# Reading a minibinder's interface with a DUF218 protein

The binder covers a largely helical, nonpolar surface, edged with charged residues, on a DUF218 domain-containing protein from the Parcubacteria group. All structures and outcomes here are computed predictions, not assay measurements.

Target sequence: MADAIFVHGWGDLHDEMIELTARVYTESKAKFILLNGAKEYEIGAPGFEYWKEGLIKKHQIPPESVTGIGPASNTLIEAKGLKQFTEEKKISSIIIISVPQHIVRAFLTDLGVISQGQPNVRLYPKSLKKVDWAAPITVHNLSGANENTTRLGRLAAELVRILDYRKRMEGGDTNFIIASPKEGLAHLENET

Starting binder, 63 residues: MSEEEKSDKELAEALKVLIKVLASGESDDEEDRKARKKLIRKLRNLKFPKGKTLAEIVDSVEK

The two are predicted to dock like this:
Amino acid sequence: MADAIFVHGWGDLHDEMIELTARVYTESKAKFILLNGAKEYEIGAPGFEYWKEGLIKKHQIPPESVTGIGPASNTLIEAKGLKQFTEEKKISSIIIISVPQHIVRAFLTDLGVISQGQPNVRLYPKSLKKVDWAAPITVHNLSGANENTTRLGRLAAELVRILDYRKRMEGGDTNFIIASPKEGLAHLENET
Amino acid sequence: MSEEEKSDKELAEALKVLIKVLASGESDDEEDRKARKKLIRKLRNLKFPKGKTLAEIVDSVEK
């Protein structure tokens, strides 16, 4: 059971992730599915409208349950939009959905942002359990940068980015908000 | 603790988060257990900047 589902935007795996989101919605009895409201999740990739149509038309999710937040151009902005929605709607539990290579940074970012104002909100990260980690992928950032790698290589980059952001935040840079991995583990082990 | 040791420890902890998310028990059947073992093996061979593998980083932190 959770009050809401929040899906972080990503440039691929759209149909698989839409199917996962619809299944989680049915199982959790959540009232809201929150999506990044951006028209493109990466340059040349579909965004909010594609996801909304997939959820509503293919998976028969009530249109009133699907809401866009933002638009958001990065993970931190997504998390800040989530925090605002959570405060406005008095949400106490959220399932966090992202692709497997991103889910850890997404979860820790959401946890860091939400904990600043609502430390009792429960977050439940979920992703696809099976992916081709050797698959080649190209990351098309909205800033225009491209990166050719594998899904596993992107996971490595995501993990390094978590460490870098933690270092910057601990050094006093208020533009880098993210929970530590230790805090994330404690959150997952605490069933309150 | 050196900065490098702190970073390696946090990396190991982030990987534990990942494992908990991807391996969290919706099923204990044989296929899921095999898939988890294969994932962990691939993760242990993951290379980071500076040429270290994940296995090397975890081993250094747990000593």

At the start, the binder's helix 1 runs from target R166 past L159, L185 and V104 toward K129, while helix 2 meets target K130 and W133. Each variant is made from, and compared with, the best design so far, called the incumbent. Swaps are always in the binder, and target residues are labelled as such.

## E13→D + V21→I + D29→S

Is this combination likely to be harmful to binding?

Result: No, likely beneficial, and it becomes the incumbent. In helix 1, I21 keeps valine's contacts with target I103 and P125 but leaves K126, while the shorter D13 leaves target K182. Loop position 29 has no stable contact either way. Isoleucine may fill its nonpolar site better, though no swap is isolated.

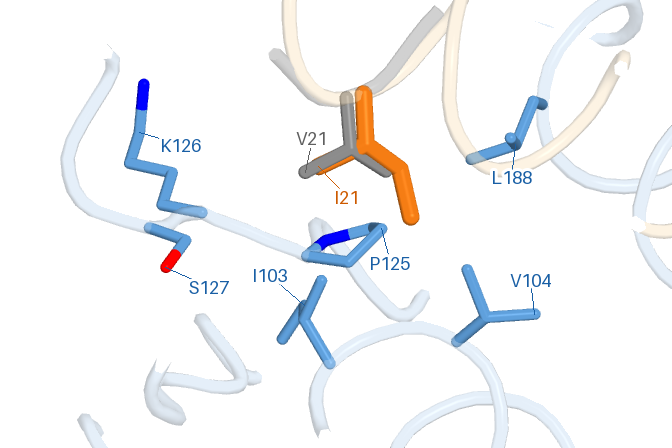
V21→I near target I103, V104 and P125, with the old side chain gray, the new one orange and target residues blue. The close-ups each come from a single predicted structure, whose polar contacts are dashed; some don't hold up in repeat predictions, and the text doesn't count them.

## A14→V + E31→A + L39→Q + F48→K

By your best estimate, do these swaps strengthen, weaken or preserve binding?

Result: They weaken it greatly, by this estimate. The binder shifts, and every edited position loses its partners: helix 1 position 14 leaves target P181, helix 2 loses its salt bridge to target K130 and L39's contact with target W133 and L155, and loop position 48 leaves target A156 and V160. Glutamine and lysine probably suit those nonpolar patches poorly.

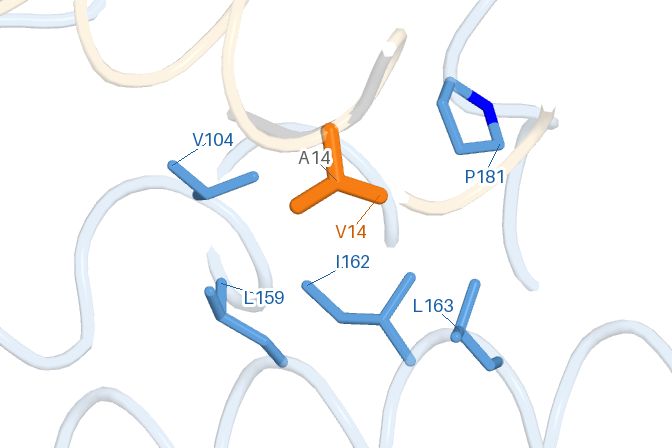
A14→V near target L159, L163 and P181.

## K6→E + D13→F + K20→R + G25→A

Does this set compromise binding relative to the incumbent?

Result: Yes, it is predicted to. Reversing the charge at helix 1 position 6 removes a salt bridge to target E170, a plausible cost. F13 adds contact with target K182 and R20 hydrogen-bonds to the backbone of target L188, without rescuing the variant. Loop position 25 loses a faint contact with target K129.

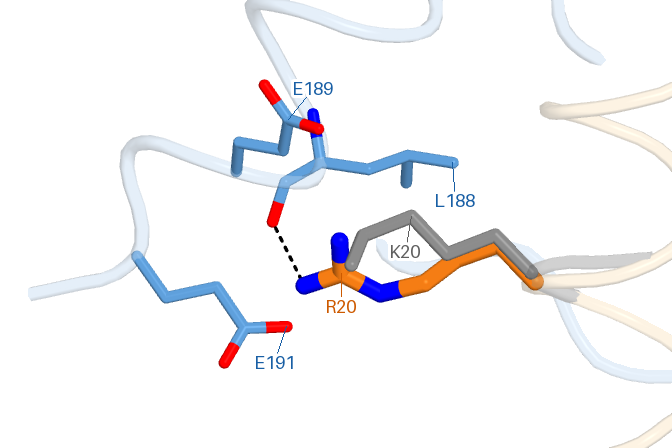
K20→R beside target L188, E189 and E191.

## K20→W + S24→Q + S27→Q

Do these swaps compromise recognition of the target?

Result: Yes, predicted recognition suffers. W20 keeps target L188 but loses E189, a more natural neighbour for lysine. In the following loop, Q24 gains a hydrogen bond to target P125's backbone, but Q27 loses serine's backbone hydrogen bond to target K129. The binder's E31 also loses its salt bridge to target K130.

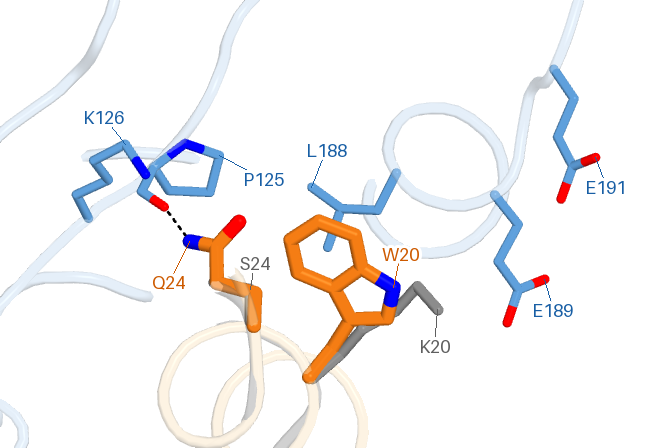
S24→Q and K20→W near target P125, L188 and E189.

## S7→D + L46→V

Does this variant bind more or less avidly than the incumbent?

Result: About equally, as modelled, so the incumbent stays. D7 in helix 1 forms a salt bridge with target K167, while loop residue V46 only grazes target A156 and no longer reaches L152. An exposed salt bridge competes with water and may add little, or the swaps may offset each other.

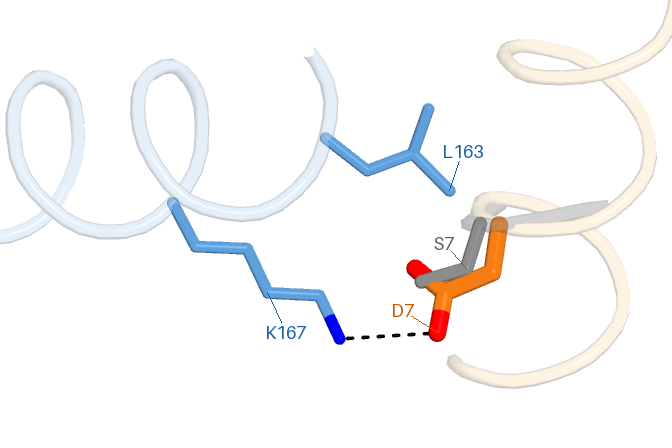
S7→D near target L163 and K167.

## D13→E + L15→F + L22→M + F48→M

A colleague thinks this variant binds more poorly than the incumbent. Do you agree?

Result: No, it is predicted to bind more strongly and takes over. The longer E13 regains target K182, a suitable neighbour for an acid, and loop residue M22 settles against target K129. The binder's I21 now reaches target V104 too. F15 has no stable target contact and M48 sits more loosely than phenylalanine, so the credit cannot be assigned.

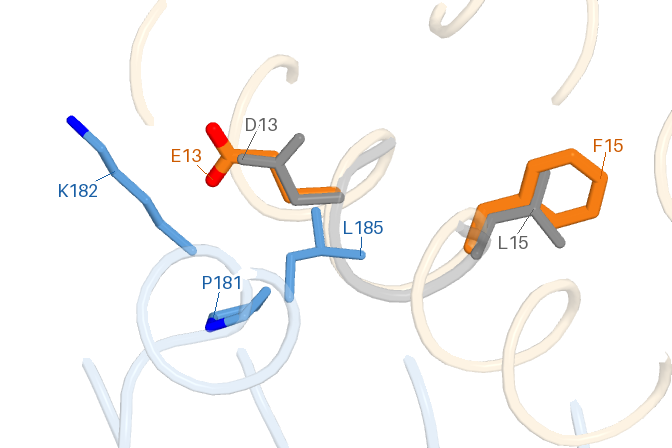
D13→E and L15→F, with target P181, K182 and L185.

## S7→A + L43→E + L46→M

Is this trio likely to be harmful to binding?

Result: Yes, likely harmful. L43 in helix 2 rests on target L152 and L155, and glutamate abandons both, probably because a charge is costly among leucines. M46 moves from target L152 to A156, and A7 still only brushes target L163. The binder's E10 also loses its salt bridge to target R166.

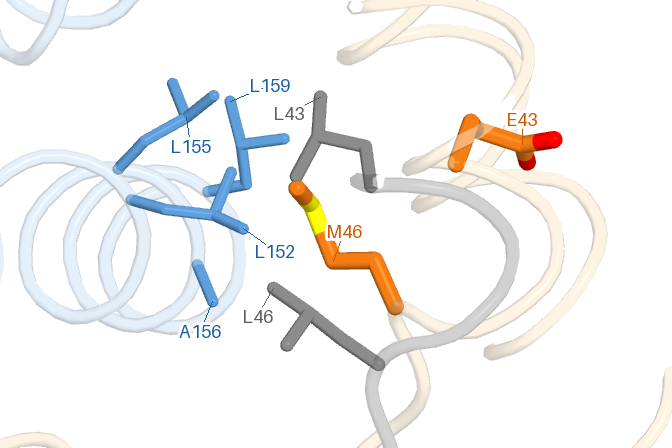
L46→M and L43→E near target L152, L155 and A156.

## K20→W + D28→H + L39→F

Would you estimate that these swaps strengthen, weaken or preserve binding?

Result: They weaken it, by this estimate. W20 again loses target E189, and H28 gives up the loop's salt bridge to target K129. F39 stays on target W133, but the binder's L43 comes off target L152. The lost charge pairing may explain part of the decline.

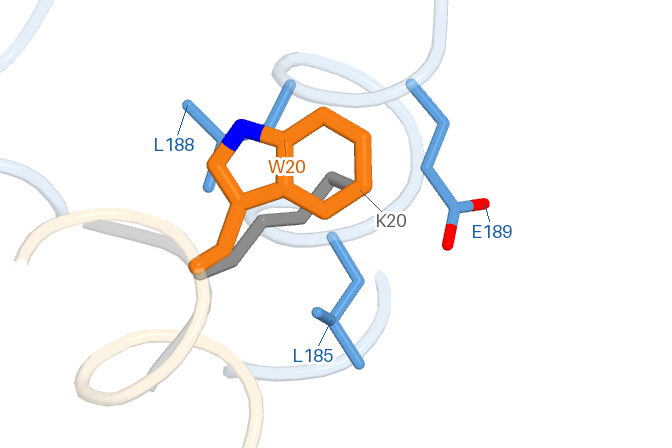
K20→W beside target L185, L188 and E189.

## L11→E + E13→K + A14→L + D32→Q

Does this combination compromise binding relative to the incumbent?

Result: Yes, severely in the prediction, which finds no reliable binding arrangement. In the incumbent, L11 lies against target L159 and L163, E13 beside target K182, and A14 against target P181, while D32 skims target K129 and K130. A buried charge, repulsion between lysines and crowding at position 14 are all possible causes.

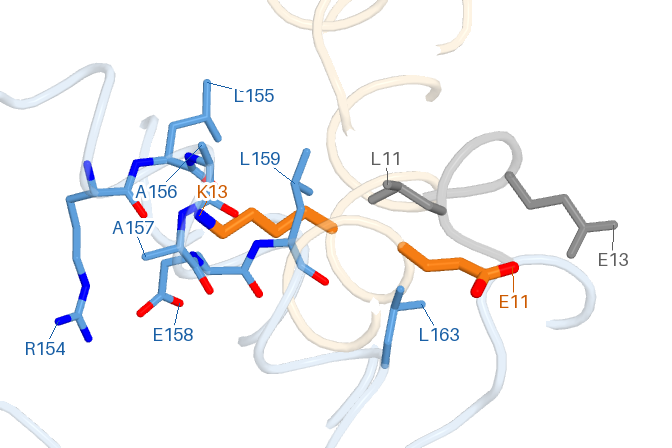
L11→E and E13→K, laid onto the earlier design's pose, with target L155, L159 and L163.

## E13→Q + A14→S

Does this pair compromise recognition of the target?

Result: No, predicted recognition is essentially unchanged, and the incumbent stays. Q13 keeps target P181, K182 and L185, and S14 keeps target P181. This suggests that position 13 needs no negative charge and that position 14 tolerates a small polar group.

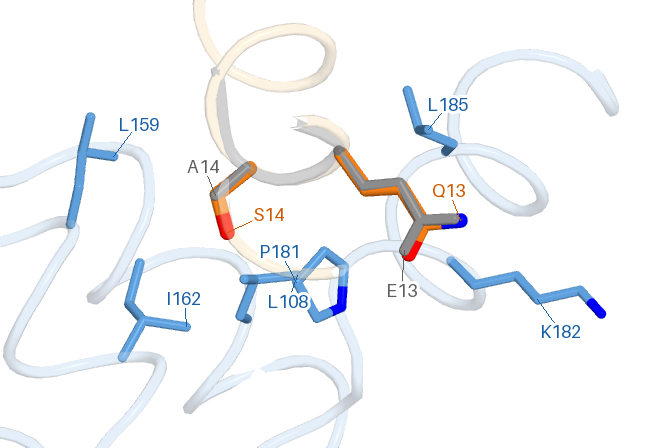
E13→Q and A14→S near target P181, K182 and L185.

## S7→V + D32→E + L43→Y

Is this variant more or less avid than the incumbent?

Result: Far less avid, as modelled. Y43 keeps target L152 and L155 and adds W133, yet the binder's I21 loses target V104. V7 only grazes target L163, and E32 has no stable partner. The bulky ring may disturb how the helices sit, although the contacts do not explain so large a drop.

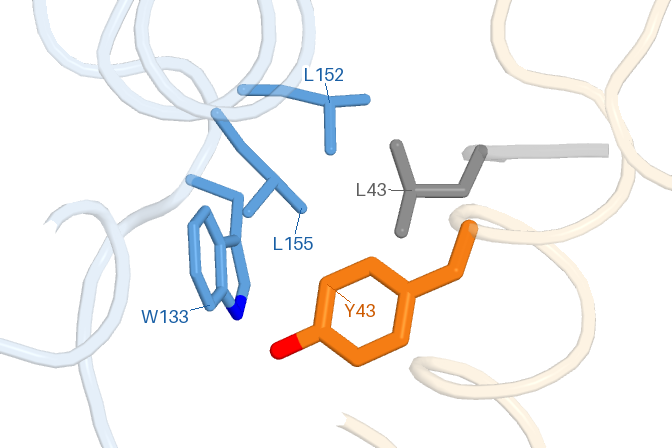
L43→Y among target W133, L152 and L155.

## I21→V + L39→F + M48→F + D59→E

Is a colleague right to expect poorer binding from this variant?

Result: Yes, the prediction agrees. The smaller V21 loses target V104 and touches K126 instead. F39 adds target L155 while the binder's L43 loses target L152, and F48 lies against target A156, L159 and V160. Position 59 in helix 3 stays clear of the target. The rings' extra contacts apparently fail to offset the losses.

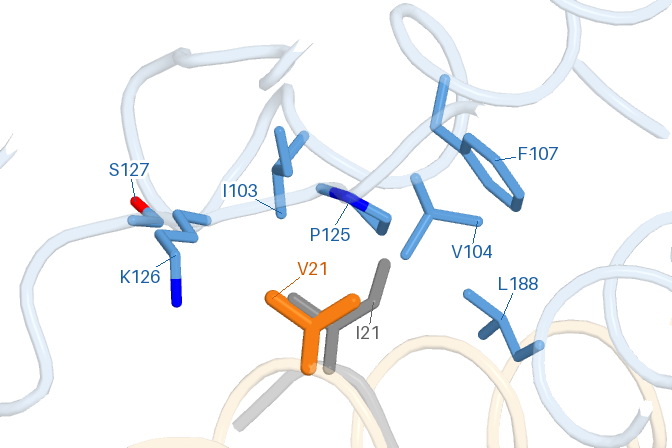
I21→V near target I103, V104, P125 and K126.

## S24→K + L39→F

Are these two swaps likely to be harmful to binding?

Result: Yes, likely harmful. K24 loses serine's backbone hydrogen bond to target K129, perhaps because the like charges repel. F39 spans target W133 and L155, but the binder's I21 slips off target V104. Either swap could be responsible.

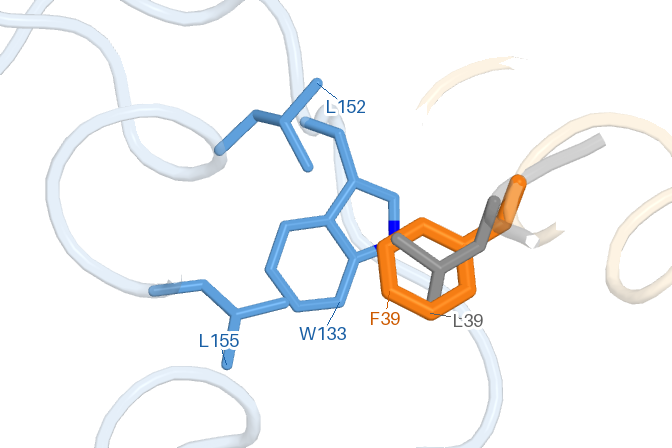
L39→F beside target W133, L152 and L155.

## I21→F + L39→F

What is your estimate here: is binding strengthened, weakened or preserved?

Result: Greatly weakened, by this estimate. F21 keeps target I103 and P125 but loses V104, while F39 spreads over target W133, L152 and L155. Other F39 variants fall less far, which suggests that a ring fits position 21 poorly.

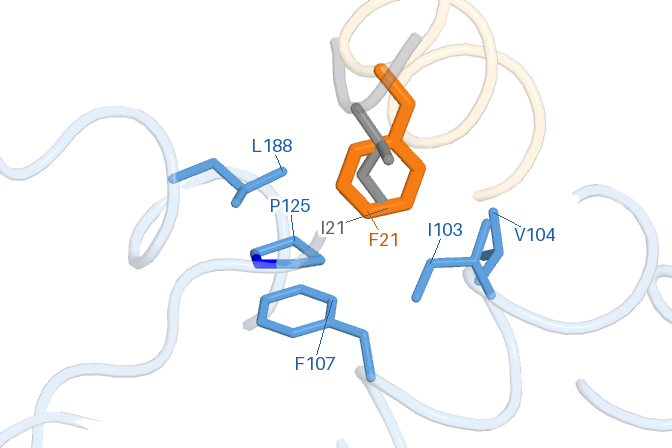
I21→F near target I103, V104 and P125.

## V17→Y + I21→G + E26→S + D28→Y

Do these changes compromise binding relative to the incumbent?

Result: Yes, predicted binding is far worse, with no dependable placement of the binder. In the incumbent, V17 nestles among target V104, F107, P181 and L185, where tyrosine may be too large. Glycine removes I21's nonpolar side chain and tends to destabilize helices. In the loop, S26 removes a charge and Y28 removes the acid that pairs with target K129.

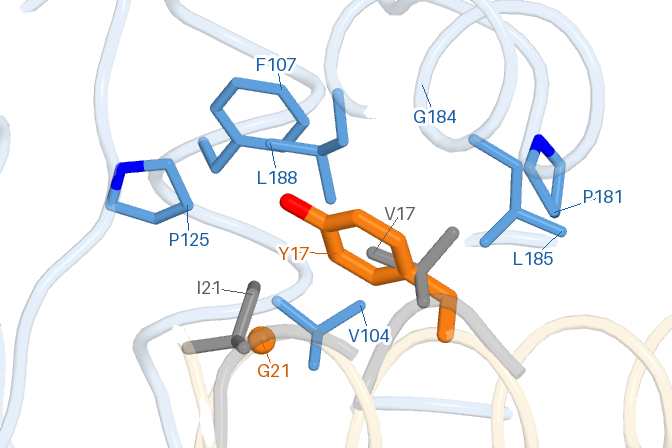
V17→Y and I21→G, with target V104, F107, P125 and L185.

## D32→E + L46→V

Do these swaps compromise recognition of the target?

Result: No, predicted recognition improves, making this the incumbent. The longer E32 lies along target K129 and K130, which aspartate only skims. V46 keeps target L152 and adds A156, suggesting a snug fit. Neither swap brings a gain with its earlier companions, so the benefit may depend on context.

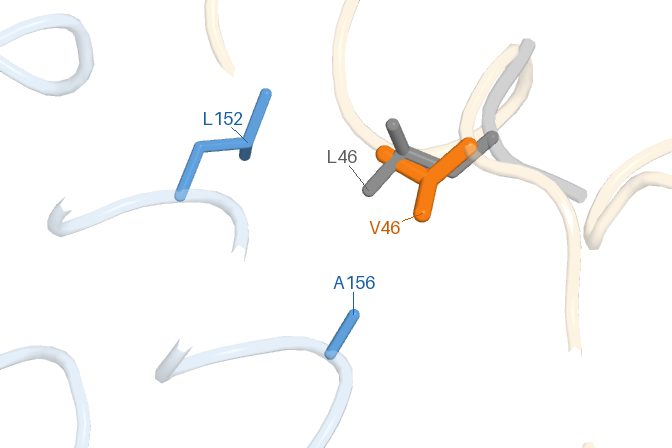
L46→V beside target L152 and A156.

## E32→D + N45→A

Does this variant bind more or less avidly than the incumbent?

Result: About equally, as modelled, so the incumbent stays. D32 loses target K129 and K130, and position 45 in helix 2 has no stable contact either way. This hints that V46 matters more than E32 in the preceding gain, unless A45 masks a loss.

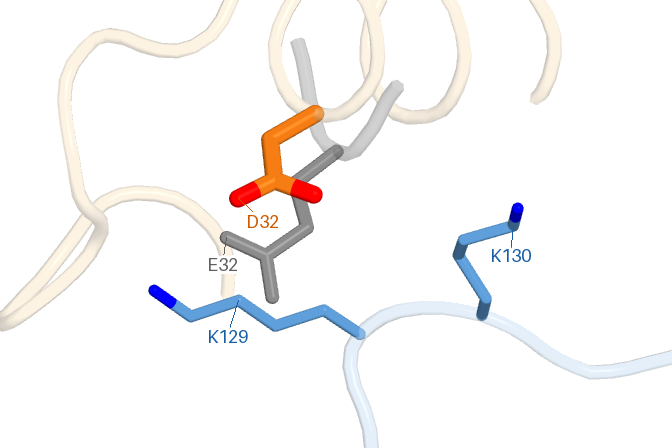
E32→D near target K129 and K130.

## The overall best design

The D32→E + L46→V variant is best, with a confidently modelled interface and predicted binding far better than the starting binder's. Altogether it carries L15→F + V21→I + L22→M + D29→S + D32→E + L46→V + F48→M, with position 13 back at glutamate.

Final binder: MSEEEKSDKELAEAFKVLIKIMASGESDSEEERKARKKLIRKLRNVKMPKGKTLAEIVDSVEK

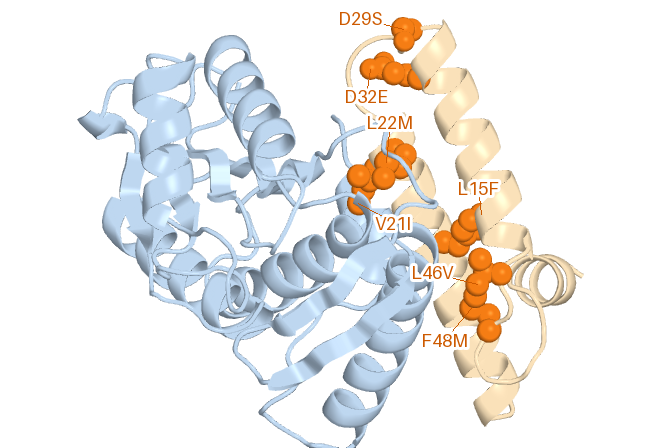
The final complex, with the target pale blue, the binder pale orange and side chains that differ from the start as orange spheres.

## What this target wants

The predictions favor medium-sized aliphatic side chains at the centre. In helix 1, L11 covers target L159 and L163, while V17, L18 and I21 gather around target V104. Further along, L39 meets target W133, and L43 and V46 cover target L152 and A156. Position 14 fares best when small, as alanine or serine, against target P181.

At the rim, the predictions favor keeping complementary charges: K6 with target E170, E10 with target R166, and D28 with target K129, which S24 also holds through a backbone hydrogen bond. Position 13 accepts glutamate or glutamine, and position 32 either acid.

They disfavor acids at 11 and 43, larger residues at 14, and aromatic rings at 17, 20, 21, 39 and 43, even where a ring adds contacts. Because every variant combines swaps, these preferences remain inferences.